Substitutions in a minibinder designed against nucleoside hydrolase

The starting design is a 78-residue minibinder that rests its first and third helices on a nucleoside hydrolase. All effects on binding described here, like the structures themselves, are computed predictions and not laboratory measurements.

Target sequence: MTDYPERWSQVEVTFIDGSIETYQLKVGSSFGRHLAKQAGEDNVLTLLCGPKVHSFPLASVRSWTLSEIEGKPE

Starting design: NFMSAKEIRERFLRRFLKFIIRRMKAVLKKLPKGHPLRKRVRFLKRVAKKQIKRKKYSQDFTYDSSIFLEDAEEIAAQ

On binder helix 1, Phe12, Leu13 and Phe16 cover a largely nonpolar patch around target Phe31 and Leu48, while Arg11 and Arg15 pair with target Asp42. On helix 3, Tyr63 and Ile67 lie against target Val27, flanked by salt bridges from Asp64 to target Lys26 and from Glu70 to target Arg7. Each mutant of the binder is made from, and compared with, the best design so far, called the working design.

The first mutant combines F16M and F19W in helix 1, where Phe16 touches target Phe31 and both phenylalanines touch target His34. Predicted binding is improved, and this becomes the working design. Met16 keeps both partners and adds a hydrogen bond from its backbone to His34, against which Trp19 also rests. A flexible methionine and a broader ring may fit this target helix more closely, although their contributions cannot be separated.

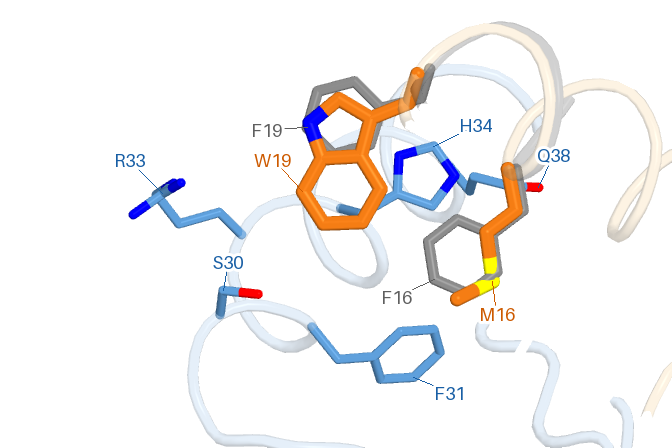
F16M and F19W near target Phe31 and His34, with old side chains in gray, new ones in orange and target residues in blue. These views use one predicted model apiece and draw its polar contacts as dashes; only those that persist from model to model count as bonds in the text.

M16H replaces the methionine lying on target Phe31 and His34. Predicted binding is greatly reduced. His16 reaches both residues but lacks the backbone hydrogen bond, and binder Tyr63 and Glu70 each lose a hydrogen bond to the target backbone. The polar imidazole is probably a poor partner for the nonpolar ring of Phe31.

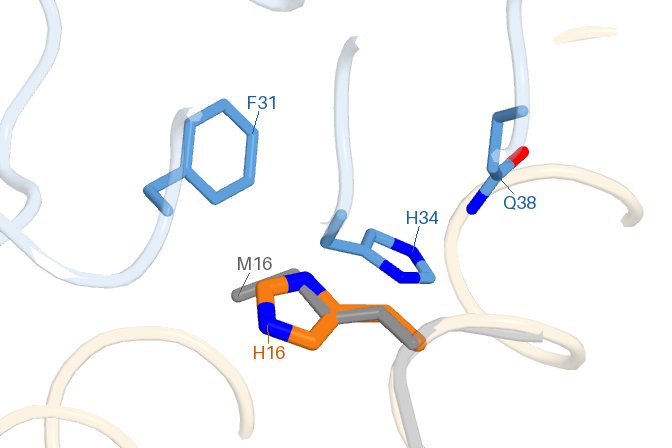
M16H beside target Phe31, His34 and Gln38.

R15N changes a helix 1 arginine that leans on target Gln38 and forms salt bridges with target Glu41 and Asp42. The substitution reduces predicted binding. Asn15 hydrogen-bonds to Gln38, but a short, neutral amide apparently cannot make up for the lost attraction to the acidic pair.

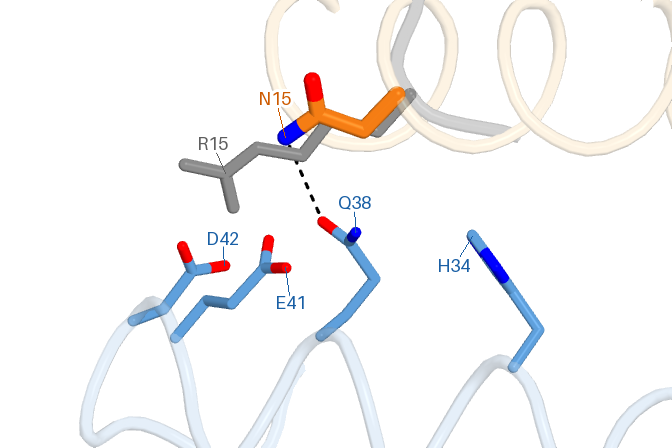
R15N with target Gln38, Glu41 and Asp42.

In R9S, the residue replaced is a helix 1 arginine that hydrogen-bonds to the backbone of target Gly50 and Pro51 and touches target Pro51 and Val53. Predicted binding is essentially unchanged, and the working design keeps Arg9. Ser9 trades those interactions for a contact with target Leu48, which suggests that they contribute little overall.

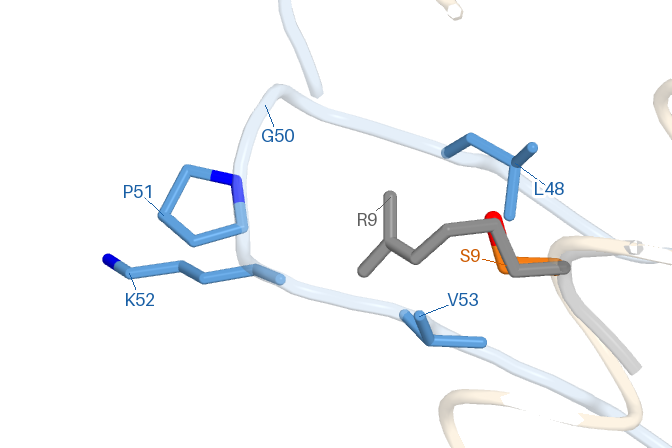
R9S near target Leu48, Gly50, Pro51 and Val53.

F12H alters the helix 1 ring seated among target Phe31, Leu35, Gln38, Thr46 and Leu48. This mutant shows reduced predicted binding. His12 retains only Leu48, and binder Gln59 and Tyr63 lose their hydrogen bonds to that residue's backbone. A smaller, more polar ring likely fills this mostly hydrophobic site less well.

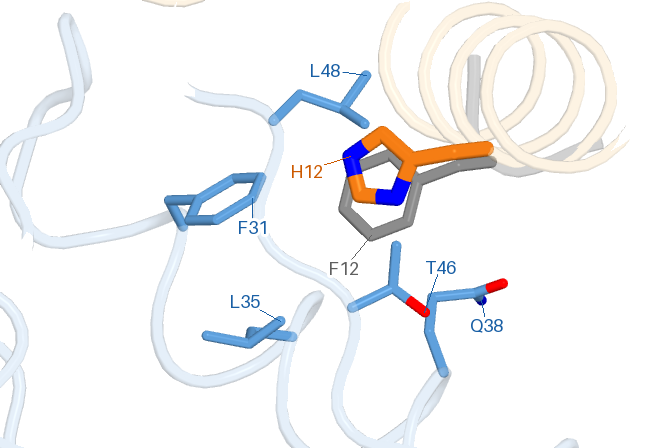
F12H among target Phe31, Leu35, Gln38, Thr46 and Leu48.

Q59K, I67L and D71M are made together in helix 3. Gln59 hydrogen-bonds to the backbone of target Leu48 and Gly50, Ile67 contacts target Tyr4, Arg7, Lys26 and Val27, and Asp71 hydrogen-bonds to Tyr4 and pairs with Arg7. Predicted binding is improved, and all three are carried forward. Lys59 lies along Leu48 and Gly50 without the hydrogen bonds, Leu67 adds target Glu6 to the isoleucine's partners, and Met71 rests on Tyr4. Binder Glu74 takes over the salt bridge to Arg7. Better nonpolar packing may outweigh the lost hydrogen bonds, but no single substitution can be credited.

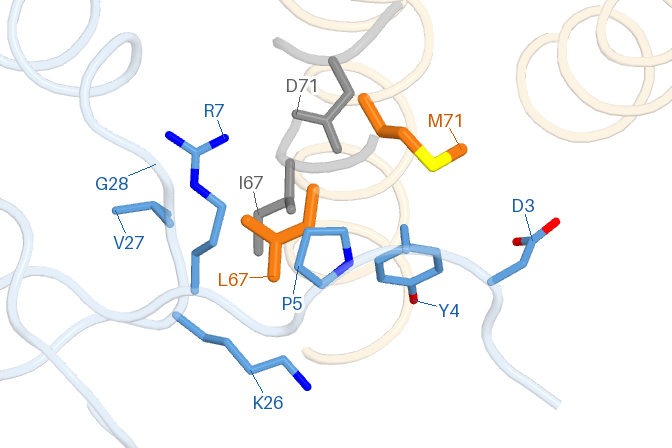
I67L and D71M against target Tyr4, Arg7, Lys26 and Val27.

E74Y exchanges that helix 3 glutamate, now paired with target Arg7, for an aromatic residue. The result is a large reduction in predicted binding. Tyr74 finds no stable partner, and binder Met71 loses contact with target Tyr4. With binder Asp71 already gone, the charge at position 74 may be important for holding this end of the helix to the target loop.

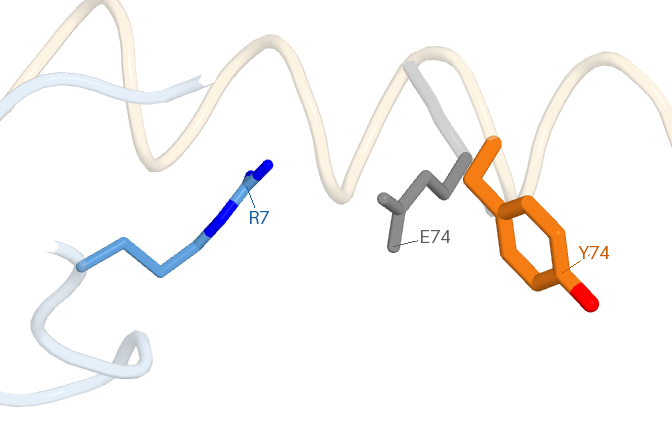
E74Y beside target Arg7.

R15Y and E70Q affect both contacting helices. Arg15 engages target Gln38 and Asp42, while Glu70 pairs with target Arg7, touches target Gly28 and hydrogen-bonds to target Ser30. Predicted binding is sharply reduced, and the binder can no longer be placed reliably on the target. Removing a salt bridge from each helix is a plausible cause, though the share of each is unknown.

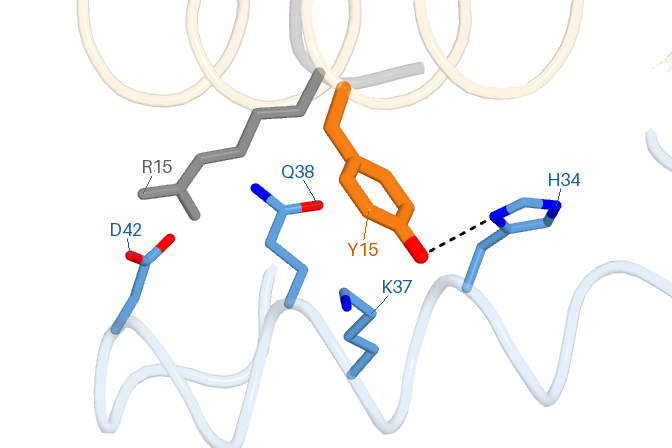
R15Y with target His34, Lys37, Gln38 and Asp42.

M16Q puts an amide of similar length in place of the methionine touching target Phe31. It greatly reduces predicted binding. Gln16 still meets Phe31 and gains a hydrogen bond to target Gln38, but binder Phe12 and Trp19 both lose contact with Phe31. As with histidine, polarity here seems to unsettle the hydrophobic cluster.

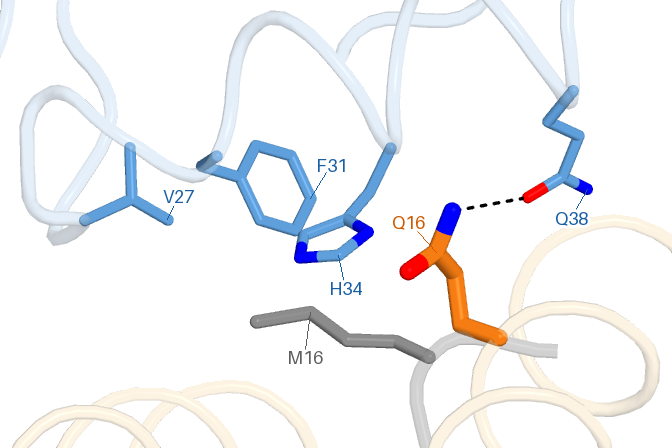
M16Q near target Phe31, His34 and Gln38.

The next mutant carries K59Y and L67G. Lys59 lies on target Leu48 and Gly50, and Leu67 sits between two target loops, touching their Tyr4, Glu6, Arg7, Lys26 and Val27. Predicted binding is much reduced. Tyr59 preserves the lysine's contacts and adds a hydrogen bond to the Gly50 backbone, whereas Gly67 only grazes Arg7. The emptied site and glycine's low helix propensity are the likelier explanation, although the substitutions are not tested apart.

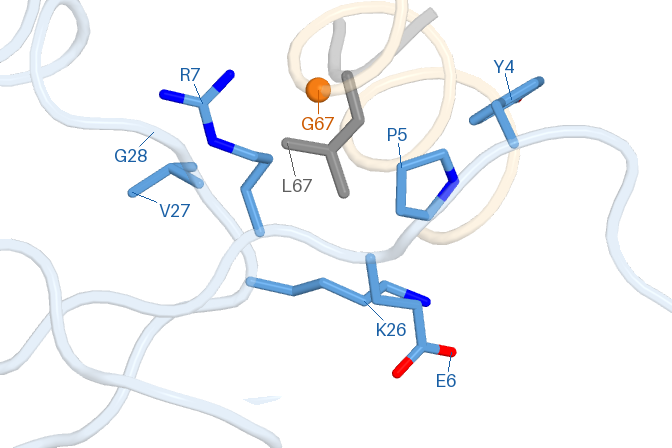
L67G facing target Tyr4, Glu6, Arg7, Lys26 and Val27.

F12Y, K59Q and E70R are introduced together. Phe12 contacts target Phe31, Thr46 and Leu48, Lys59 contacts target Leu48 and Gly50, and Glu70 engages target Arg7, Gly28 and Ser30. Predicted binding is strongly reduced, with no dependable arrangement of the complex. Gln59 was present in earlier working designs, so suspicion falls more on a positive charge facing Arg7 or a hydroxyl entering the nonpolar site.

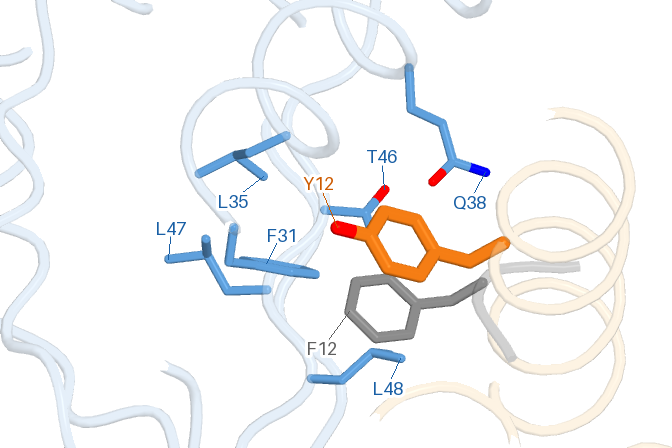
F12Y with target Phe31, Thr46 and Leu48.

R9S and R22Y replace two helix 1 arginines. Arg9 now touches target Leu48, and Arg22 lies near the like charge of target Lys37. Together they reduce predicted binding by a wide margin. Ser9 keeps the Leu48 contact, and Tyr22 makes no lasting contact with the target. R9S alone was neutral in an earlier background, which points toward R22Y or the combination, but the contacts do not explain the loss.

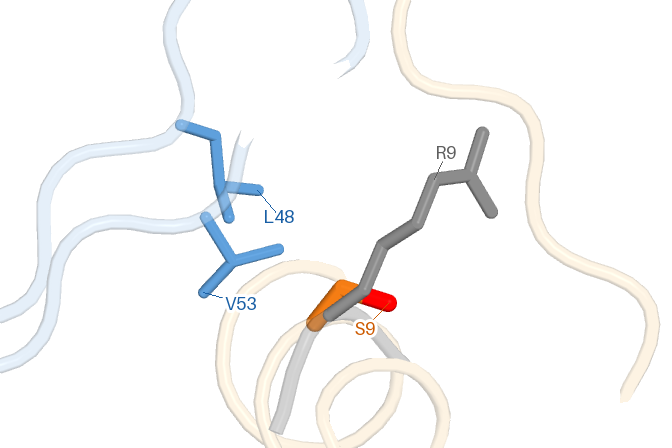
R9S beside target Leu48 and Val53.

Another mutant joins R11Y, M16Y and D64E. Arg11 and Asp64 form salt bridges with target Asp42 and Lys26, respectively, and Met16 rests on target Phe31. Predicted binding is greatly reduced. Tyr11 has a hydrogen bond to Asp42 in place of the salt bridge, Tyr16 touches target Phe31 and His34, and Glu64 still pairs with Lys26. Elsewhere, binder Trp19 leaves Phe31, and binder Leu67 and Met71 leave target Tyr4. The lost charge, the hydroxyl at position 16 and the longer acid could each contribute.

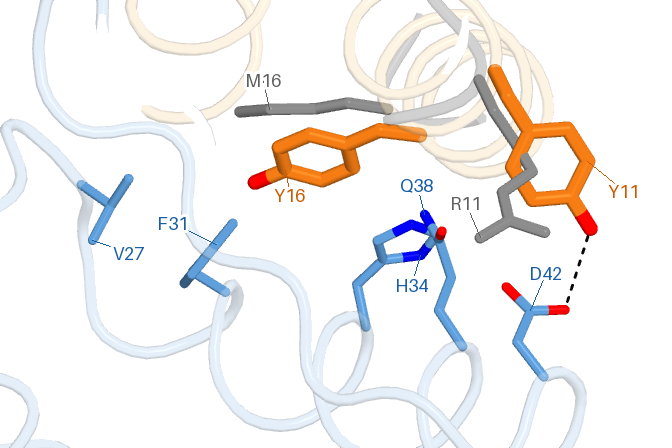
M16Y and R11Y near target Phe31, His34 and Asp42.

F12I and Y63F change the ring on target Phe31, Thr46 and Leu48 and the helix 3 tyrosine that touches target Val27 and hydrogen-bonds to the Leu48 backbone. A large reduction in predicted binding follows. Ile12 contacts target Gln38, Thr46 and Leu48 but misses Phe31, as does binder Trp19. Phe63 lies on target Lys26 and Val27 with no hydroxyl to donate. Poorer coverage of Phe31, the missing hydrogen bond or both are probably responsible.

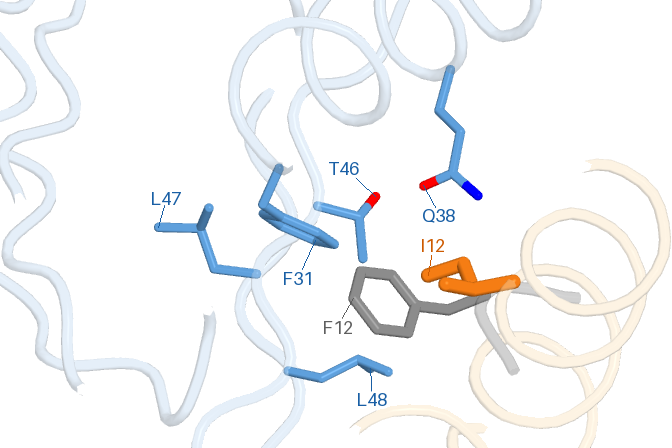
F12I among target Phe31, Gln38, Thr46 and Leu48.

R9V, R40A and L67I span all three helices. Arg9 touches target Leu48, Arg40 on helix 2 pairs with target Asp3, and Leu67 fills the space between target Tyr4 and Val27. Predicted binding is severely reduced, and the binder's position is too uncertain to assign contacts. Because earlier working designs accommodated Ile67, the lost salt bridge or a helix-disfavoring valine may matter more.

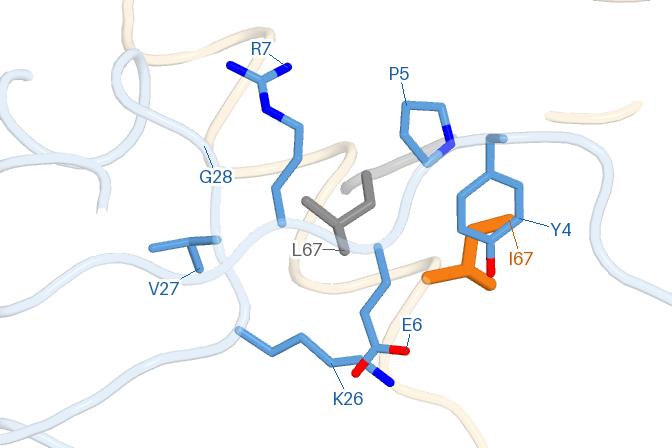
L67I, with the mutant laid onto the working design's pose, near target Tyr4, Arg7, Lys26 and Val27.

R15K changes the arginine that now hydrogen-bonds to target Gln38 and pairs with target Asp42. Predicted binding is improved, and the mutant becomes the working design. Lys15 stays against Gln38 and forms salt bridges with both target Glu41 and Asp42, while binder Ile8 gains a contact with target Ser55. Taken with R15N, this suggests that positive charge matters here more than a hydrogen bond to Gln38, and that lysine positions it better in this background.

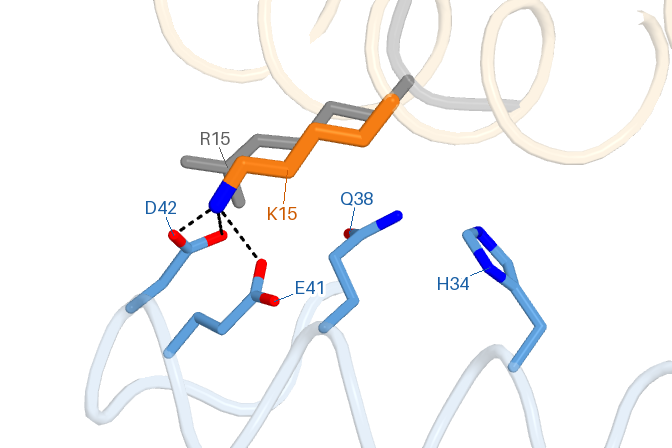
R15K with target Gln38, Glu41 and Asp42.

L67N places a polar side chain of similar size where leucine contacts target Tyr4, Arg7, Lys26 and Val27. Predicted binding is greatly reduced. Asn67 hydrogen-bonds to the backbone of target Arg7 and Gly28 but gives up Tyr4 and Lys26. The new bonds probably do not repay the lost packing and the cost of stripping water from an amide.

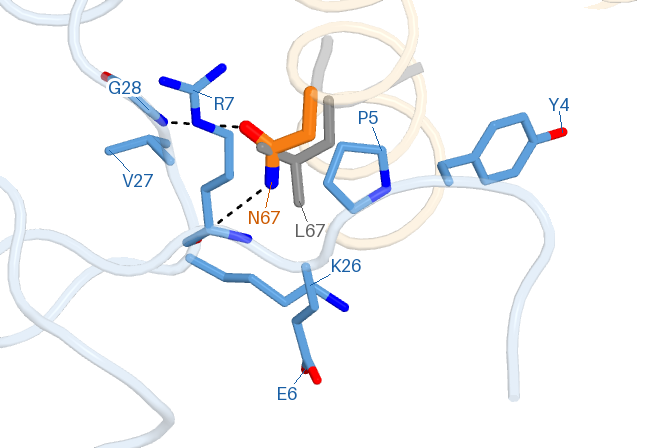
L67N facing target Tyr4, Arg7, Lys26, Val27 and Gly28.

The best design overall carries R15K, F16M, F19W, Q59K, I67L and D71M. Its predicted binding is greatly improved over the start, and its interface is modelled with confidence.

Final design: NFMSAKEIRERFLRKMLKWIIRRMKAVLKKLPKGHPLRKRVRFLKRVAKKQIKRKKYSKDFTYDSSLFLEMAEEIAAQ

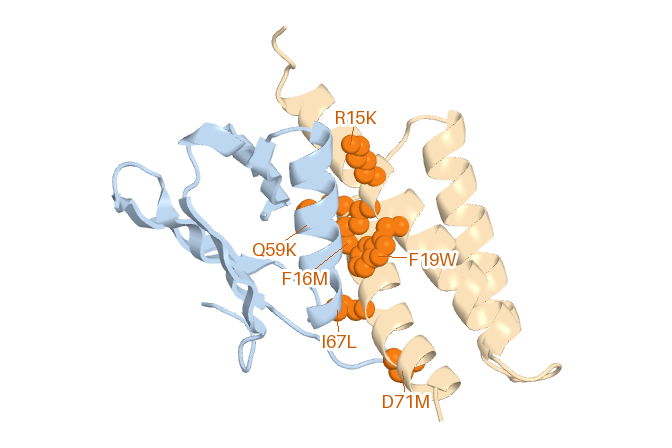
The final complex, with the target in pale blue, the binder in pale orange and side chains that differ from the start as orange spheres.

Against this target, the predictions favor two nonpolar clusters edged by complementary charges. On binder helix 1, Phe12, Met16 and Trp19 surround target Phe31. On helix 3, Leu67 fits between target Tyr4 and Val27, with Met71 on Tyr4 and Tyr63 hydrogen-bonded to the target Leu48 backbone. Around these, the favored pattern is positive charge at binder positions 11 and 15, preferably lysine at 15, toward the target's Glu41 and Asp42, and acids at 64 and 70 toward target Lys26 and Arg7, with glutamate retained at 74. Single substitutions support the preferences at 12, 15, 16, 67 and 74, while the rest are inferred from combined mutants and contacts. The predictions disfavor removing those charges, leaving position 67 empty, or placing polar side chains at 12, 16 or 67, even where they offer a new hydrogen bond.